The target is a PTS EIIB type-3 domain-containing protein from Coriobacteriaceae, and the sequence shown may be just one domain of it. The binding site spans a helix, a neighboring strand with its flanking loops, and the C-terminal helix. The binder is a 121-residue nanobody.

Target sequence: MKWMLCCFAGMTTSILGAKLEEEARGRGLDVEVKVFPIAEAESAMDGMQAILLGPHVKYMAEELAKTAGDIPIYIIPPQDFGMMNTKKIVDAVLEAIG

Starting nanobody: EVQLVESGGGLVQAGGSLRLSCAASGRTSILRVMGWFRQAPGKERTFVARINLRNGNTYYADSVKGRFTISRDNAKNTVYLQMNSLKPEDTAIYYCAAGVAFSDDEEFGYWGQGTQVTVSS

Predicted structure:
Amino acid sequence: MKWMLCCFAGMTTSILGAKLEEEARGRGLDVEVKVFPIAEAESAMDGMQAILLGPHVKYMAEELAKTAGDIPIYIIPPQDFGMMNTKKIVDAVLEAIG
Amino acid sequence: EVQLVESGGGLVQAGGSLRLSCAASGRTSILRVMGWFRQAPGKERTFVARINLRNGNTYYADSVKGRFTISRDNAKNTVYLQMNSLKPEDTAIYYCAAGVAFSDDEEFGYWGQGTQVTVSS
Repeated sequence: MKWMLCCFAGMTTSILGAKLEEEARGRGLDVEVKVFPIAEAESAMDGMQAILLGPHVKYMAEELAKTAGDIPIYIIPPQDFGMMNTKKIVDAVLEAIG
Repeated sequence: EVQLVESGGGLVQAGGSLRLSCAASGRTSILRVMGWFRQAPGKERTFVARINLRNGNTYYADSVKGRFTISRDNAKNTVYLQMNSLKPEDTAIYYCAAGVAFSDDEEFGYWGQGTQVTVSS
């Protein structure tokens, strides 16, 4: 599976992406987390099974929903983003995918 | 732009049942989740139930589990709340809510006007 992760650019976003992949792998899931700037999300979303938005870019959810088709969009809560609560984030994304 | 309209509220005796409806109109193709909240007099609005519009998965507040059922009719862009075994403490204004993304914070971008449910003892 491929998941898109969009936040403001920075080392924290890349670290979160890697930790999400590690959490998924620990559950036996083959997940690749692709980090993109929010400005590139619409052009890069093809082939993704989920779009994860950091709290700072949640304002883009409605615009992305217009072009995402069936791809679910999950907004990471600020507390979980800051604490990198990967177990909870992975649970929520898998629930959204179904 | 999305509009939500609730219906089906009313007065019912304790132990009775009631079915609420919420019809969505406008740009409904962007919606991913719908749900119900309620607000008792003088209290904060609280979560009741939500449904994933893509896969049908549901989630309920503990206070209503086993008594309330949320469901959807894809063809009518409508969600329902079947309320069984009603208690006086279920008395509230019930609000339909909808969102374009999934979130754990009960944050929904679209809200209906509310429908009154009154449960008499």

All structures here are computed, and each change in binding is a model's judgment of a variant's interface, with nothing measured. Residues are numbered sequentially along each chain, without an antibody numbering scheme.

At the start, the binder's CDR3 runs along the target strand, where F102 forms backbone-to-backbone hydrogen bonds with target I73 and I75. CDR1 lies against target E62, A65 and K66, while CDR2 reaches target E95 and A96. Every mutation is in the binder, and each variant is built on and compared with the baseline, the best design so far.

What happens with R32Y in CDR1 and S103Q in CDR3?

Prediction: The variant scores far below the baseline. Originally, R32 hydrogen-bonds to the backbone of target G69, and S103 only grazes target Y74 and I75. The model cannot place the mutant reliably, so there are no new contacts to explain the result.

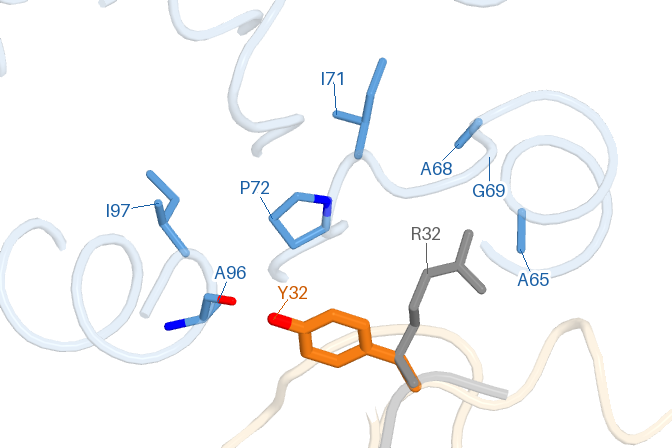
R32Y near target G69, I71 and P72, with the old side chain gray, the new one orange and target residues blue. Here and below, any dashes link polar atoms that lie close in one sampled model; a bond that most other predictions lack is treated as absent in the text.

How do R32G and the CDR3 mutation D104I fare?

Prediction: Computed binding goes down. G32 makes no lasting contact with the target. D104 has a hydrogen bond to target Y74 and a salt bridge with K88, though it sits near the like-charged D80. Isoleucine can form neither bond and just brushes target A92. Either loss may matter.

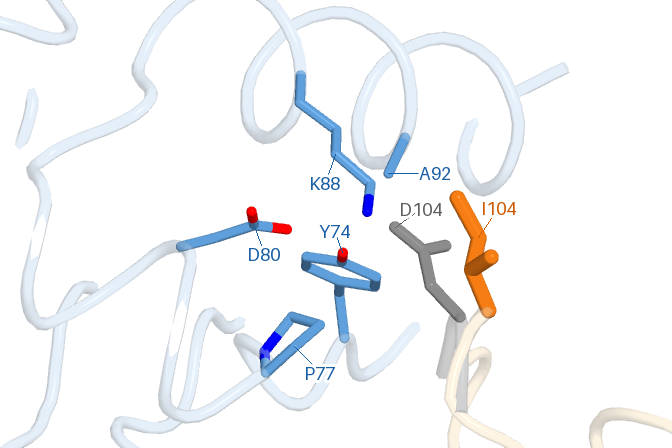
D104I with target Y74, P77, D80, K88 and A92.

What about F102W and D104G, both in CDR3?

Prediction: This pair is predicted to diminish binding. W102 keeps the backbone bonds to the strand and the contact with target A96, trading P72 for Y74. Glycine at 104 gives up the aspartate's polar bonds and most of its packing, which the larger ring may fail to offset.

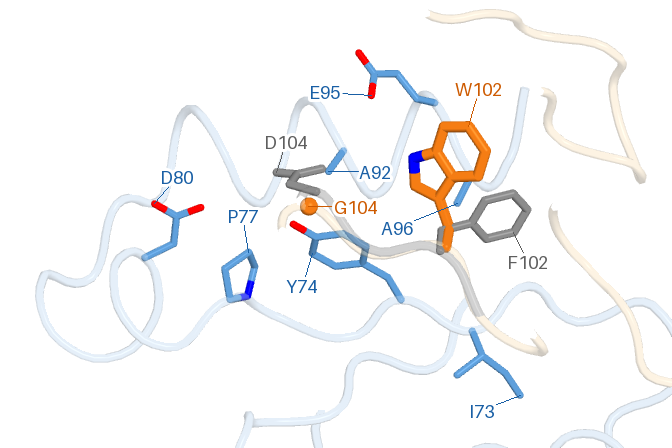
F102W and D104G with target Y74, P77, D80 and A96.

What does R32Q do alongside F102L?

Prediction: Predicted affinity increases, and this variant becomes the baseline. Where arginine reaches target G69, Q32 hydrogen-bonds to the backbone of I71 and I73 and rests against P72 and I73. An amide can both donate and accept hydrogen bonds, which suits exposed backbone. L102 retains the strand pairing and the contact with target A96. In CDR2, N55 and N57 gain backbone bonds to target A96 and E95, respectively. The two mutations' shares of the gain cannot be separated here.

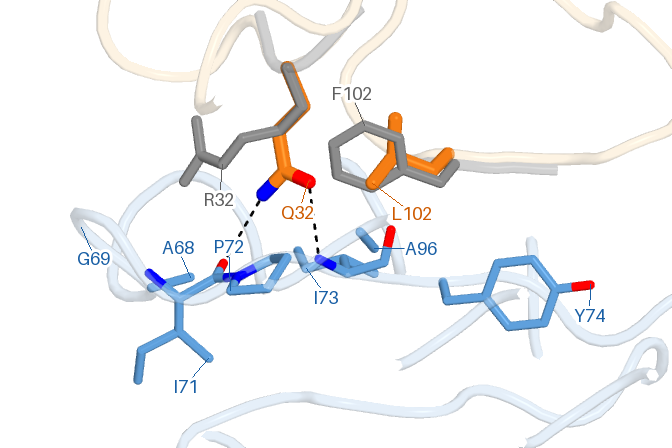
F102L and R32Q with target I71, P72, I73 and A96.

What follows from V100A in CDR3?

Prediction: The variant scores above the baseline and replaces it. Valine lies against target A61, E62 and A65, whereas alanine meets only E62. Elsewhere, binder L102 gains contact with target Y74, and binder D104 leaves P77. A smaller side chain against the helix may let CDR3 settle more comfortably along the strand.

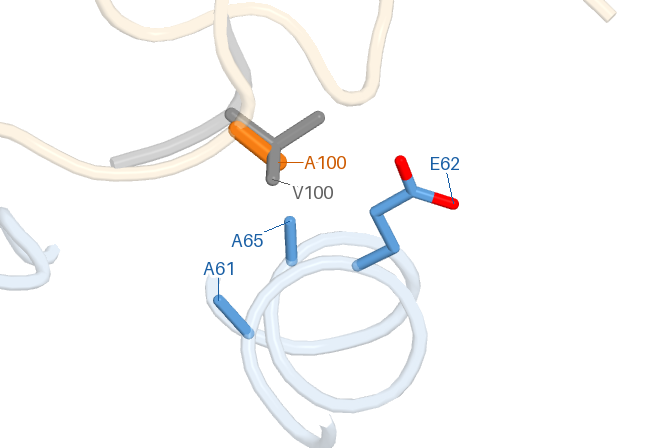
V100A with target A61, E62 and A65.

How does Q32K affect the interface?

Prediction: Predicted affinity decreases. Lysine bonds to the backbone of target G69, abandoning glutamine's contacts with I71, P72 and I73. Binder R54 moves its own backbone bond from target G69 to I97, and L102 loses Y74. Lysine only donates hydrogen bonds, so it probably cannot reproduce the amide's hold on the strand.

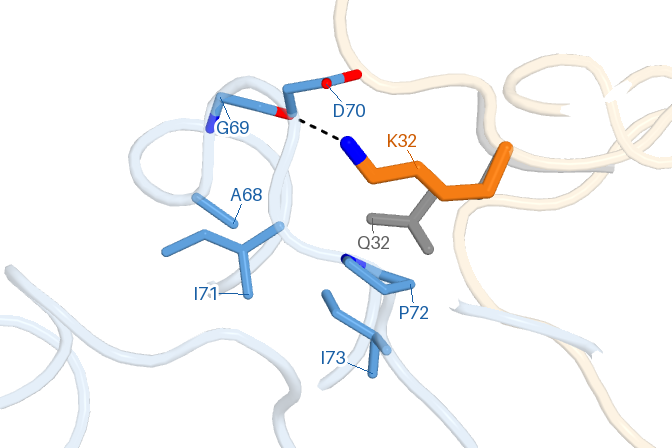
Q32K with target G69, I71, P72 and I73.

What if CDR3 carries L102Q and D105L?

Prediction: Computed binding goes down sharply. Q102 keeps leucine's backbone bonds and its contacts with target Y74 and A96. L105 sits against target P77, just as the aspartate does, and binder Y59 gains a hydrogen bond to target E95. These contacts do not explain the drop.

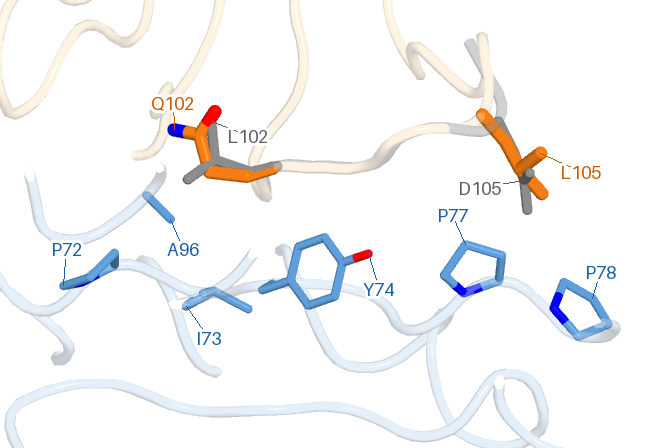
L102Q and D105L with target I73, Y74, P77 and A96.

What comes of T58R in CDR2 with A101G in CDR3?

Prediction: The variant scores far below the baseline. T58 only skims target E95, and arginine finds no stable partner. A101 nestles against target I73 and I75, which glycine hardly reaches, and binder D104 loses its hydrogen bond to Y74. Removing the methyl group may leave a gap and loosen the loop, although T58R could also contribute.

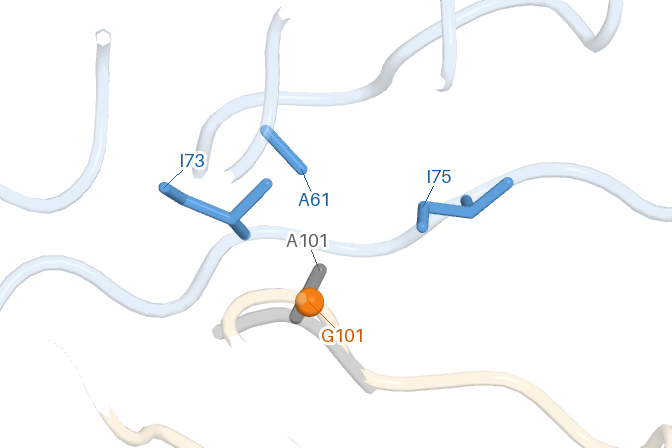
A101G with target A61, I73 and I75.

How does L102D fare on its own?

Prediction: It is predicted to diminish binding severely, and the model finds no dependable arrangement of the complex. Leucine lies against target Y74 and A96 while its backbone pairs with the strand. Putting a carboxylate in this largely nonpolar spot probably costs hydration that nothing nearby repays.

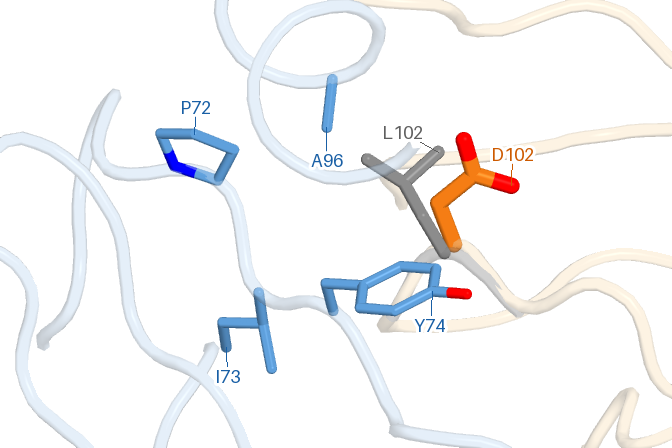
L102D with target P72, I73, Y74 and A96.

What happens when Q32R restores the starting residue?

Prediction: Predicted affinity decreases steeply. Arginine bonds to the backbone of target G69 and I71 but loses glutamine's contacts with P72 and I73. As with lysine, binder R54 loses its bond to G69 and L102 loses Y74; a new salt bridge from R54 to target D70 does not compensate. Together, the two single mutations suggest that the amide fits here better than a long, positive side chain.

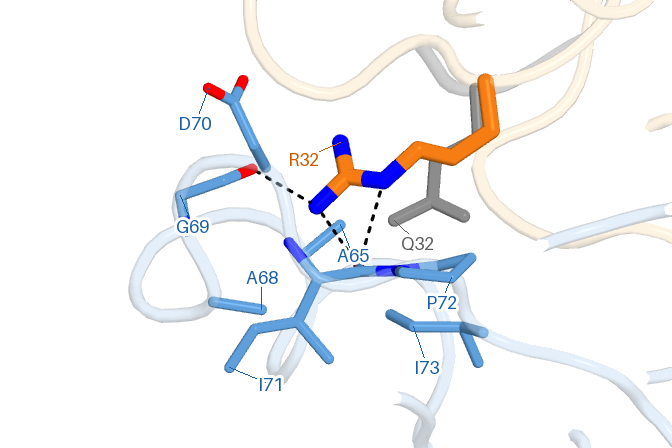
Q32R with target G69, I71, P72 and I73.

What is the effect of A101Y with L102V?

Prediction: Computed binding goes down by a wide margin. Y101 adds target A61 to alanine's contacts with I73 and I75, and V102 keeps leucine's partners. However, binder Q32 loses its packing against target I73, and N55 loses its bond to A96. The bulky ring may displace neighboring loops, though valine's part is not isolated.

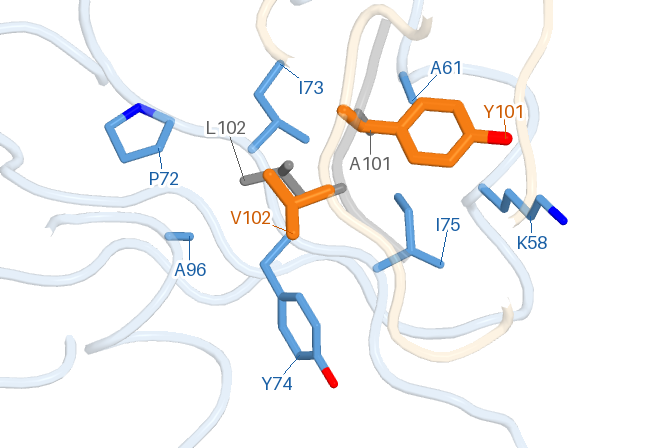
L102V and A101Y with target A61, I73, Y74, I75 and A96.

Where do the CDR3 mutations S103G and E107D lead?

Prediction: They are predicted to boost binding, and both join the baseline. G103, like serine, has only glancing contact with target Y74 and I75. The shorter D107 preserves the salt bridge with target K58 and now rests on I75. Binder D104 returns to target P77, giving up its bond to Y74 but also leaving the like-charged D80. Glycine's flexibility and the shorter acid may together help the loop fit closely.

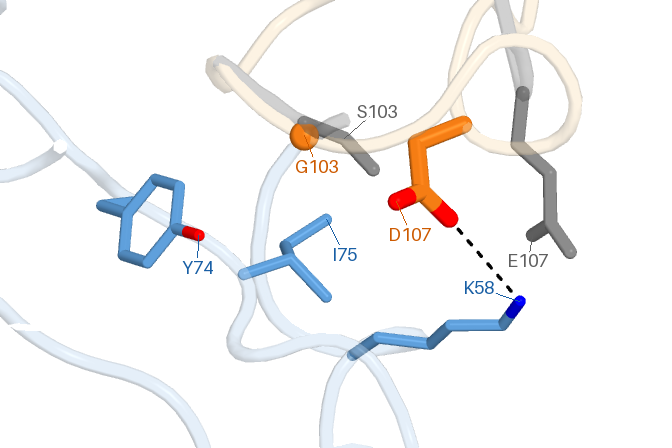
E107D and S103G with target K58, Y74 and I75.

What about I30T in CDR1 with N55Y in CDR2?

Prediction: The variant scores far below the baseline. T30 still meets target A65 and K66 but loses E62. Y55 exchanges asparagine's backbone bonds to target E95 and A96 for one to D70 and contact with I97. Both the reduced helix coverage and the lost bonds are plausible causes, despite a new salt bridge between binder R50 and target E95.

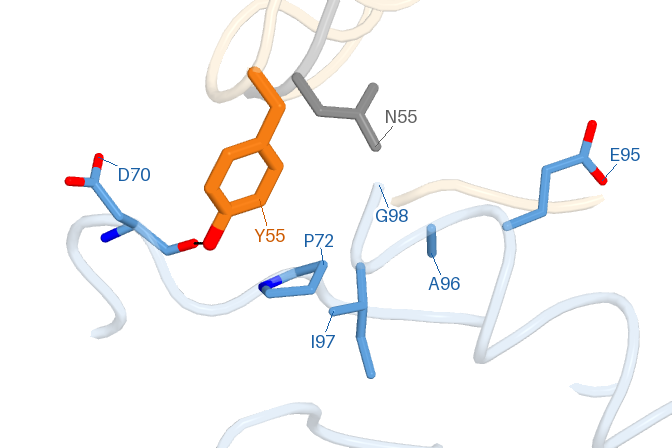
N55Y with target D70, E95, A96 and I97.

How do Q32L and L102W perform together?

Prediction: Predicted affinity decreases greatly. L32 touches target P72, but its side chain cannot hydrogen-bond to I71 and I73. W102 retains leucine's contacts and adds packing and a hydrogen bond with target E95. Losing the amide is a likely cost, consistent with the other replacements of Q32, but tryptophan may also fit poorly.

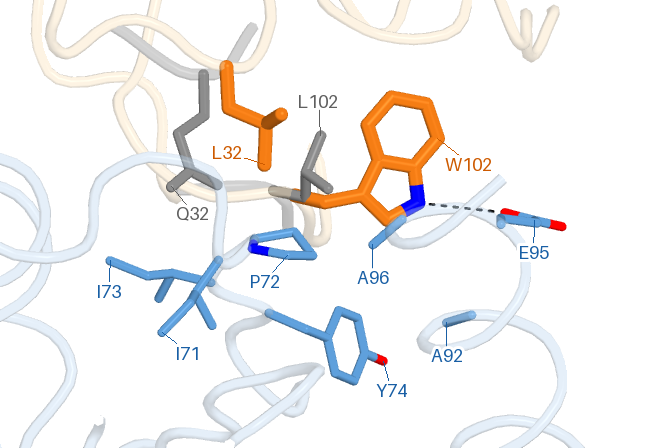
L102W and Q32L with target I71, P72, I73, Y74, E95 and A96.

What do G103Y and D104S do to CDR3?

Prediction: This pair is predicted to diminish binding substantially. Y103 lies against target I75 and P77, adding contact that glycine lacks, while S104 keeps little of aspartate's contact with P77. Binder D107 loses target I75, and binder R27 loses K66. The ring may take up space that D107 otherwise uses, though the serine could matter too.

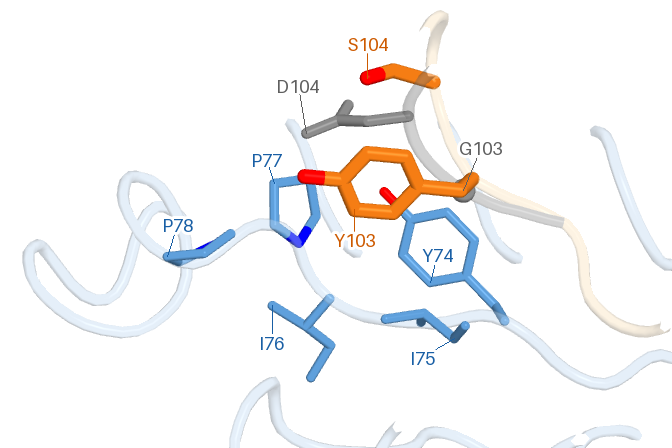
G103Y and D104S with target Y74, I75 and P77.

What if N52L in CDR2 accompanies L102Q?

Prediction: Computed binding stays about the same, and the baseline is kept. N52 scarcely reaches target A96, whereas L52 presses against both E95 and A96. Q102 keeps the strand pairing and target Y74 but loses A96, so the new leucine may be covering for it. Glutamine can therefore be tolerated at 102, which suggests that the earlier drop with L102Q and D105L involves D105L or that particular combination.

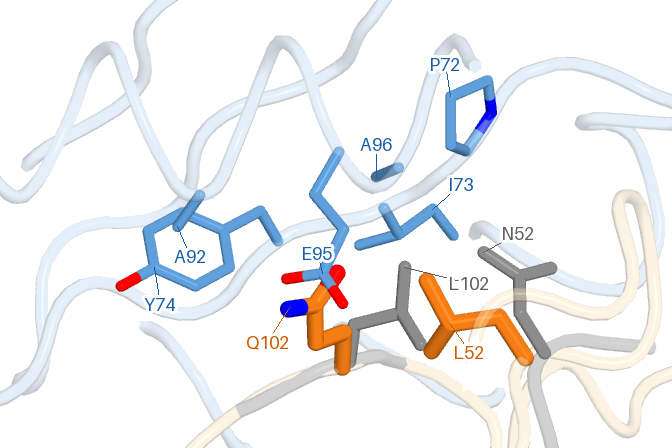
L102Q and N52L with target I73, Y74, E95 and A96.

How does R54S in CDR2 combine with A101F?

Prediction: The variant scores far below the baseline, with no trustworthy placement on the target. In the baseline, R54 bonds to the backbone of target G69 and leans on D70, while A101 fits against I73 and I75. Serine may be too short for the first role, or phenylalanine too large for the second.

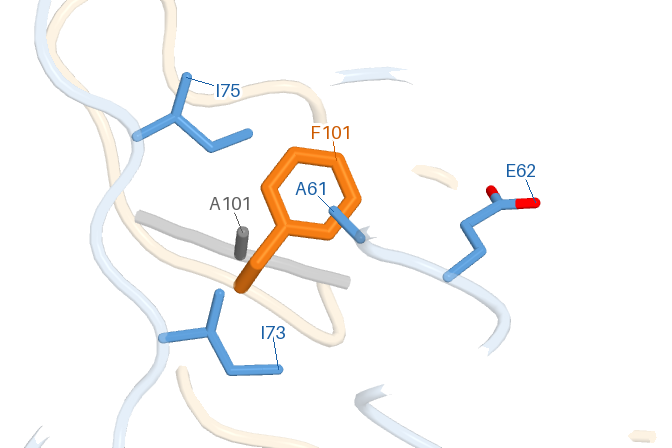
A101F with target A61, E62, I73 and I75.

What results from I30W and A101L?

Prediction: Computed binding goes down heavily, and the model cannot settle on a bound structure. Both mutations enlarge side chains already in contact with the target: I30 against E62, A65 and K66, and A101 against I73 and I75. Crowding at either place is a reasonable guess.

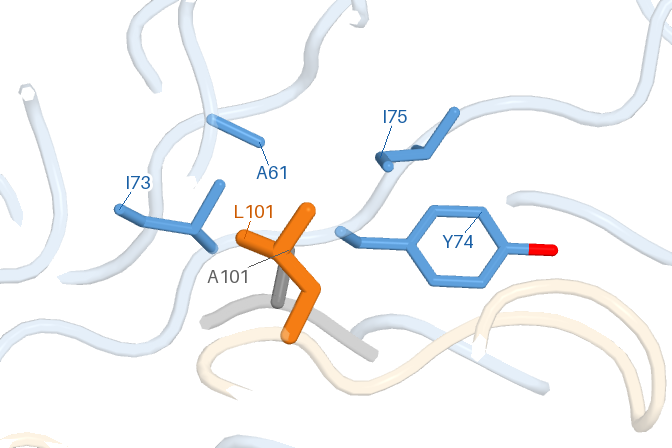
A101L with target A61, I73, Y74 and I75.

What is the effect of R54A and N55L in CDR2?

Prediction: Predicted affinity decreases markedly, and the complex is too uncertain to read contacts from. In the baseline, R54 bonds to the backbone of target G69, and N55 to that of E95 and A96. The nonpolar replacements lack hydrogen-bonding side chains, which may leave CDR2 unanchored.

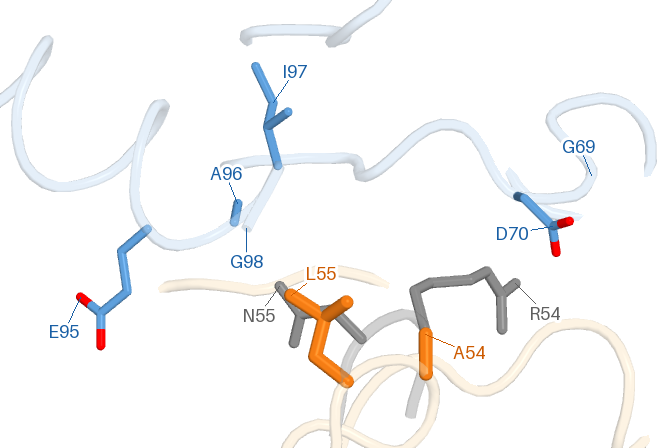
N55L and R54A with target G69, D70, E95 and A96.

The best design overall carries R32Q, V100A, F102L, S103G and E107D. Its predicted binding is far above that of the starting nanobody, and its interface is modelled with confidence.

Final nanobody: EVQLVESGGGLVQAGGSLRLSCAASGRTSILQVMGWFRQAPGKERTFVARINLRNGNTYYADSVKGRFTISRDNAKNTVYLQMNSLKPEDTAIYYCAAGAALGDDEDFGYWGQGTQVTVSS

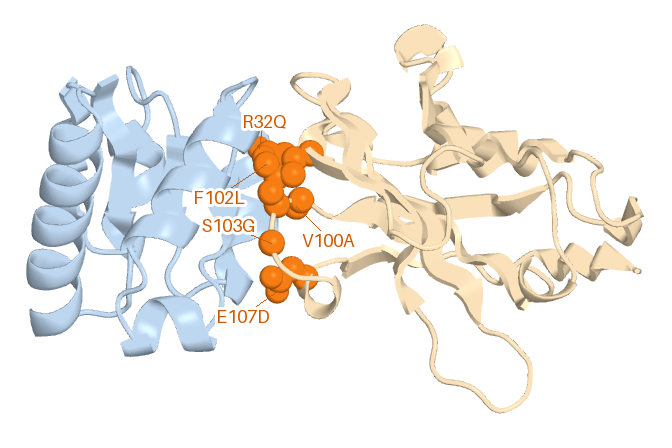
The whole final complex, with the target pale blue, the binder pale orange and side chains that differ from the start as orange spheres.

For this target, the predictions favor a binder that hydrogen-bonds to exposed backbone and keeps its central side chains compact. Binder position 102 pairs its backbone with target I73 and I75, and leucine there covers Y74 and A96, although glutamine is tolerated alongside L52. Position 32 favors glutamine, whose amide reaches the backbone of target I71 and I73. Alanine is preferred to valine at 100, and the single mutations give their clearest guidance at these three positions.

Paired mutations suggest keeping alanine at 101, glycine at 103, and aspartate at 107 for the salt bridge with target K58. Around this core, the best design retains I30 against the helix, D104 against target P77, Y110 bonded to target E62, and the polar CDR2 residues R54, N55 and N57 bonded to target backbone.

The predictions argue against lysine or arginine at 32 and aspartate at 102. Less directly, they discourage changing the size of residue 101, adding bulk at 103, or replacing both R54 and N55 with nonpolar residues. Added contacts alone are a poor guide, since several variants gain them at the mutated residue while computed binding goes down.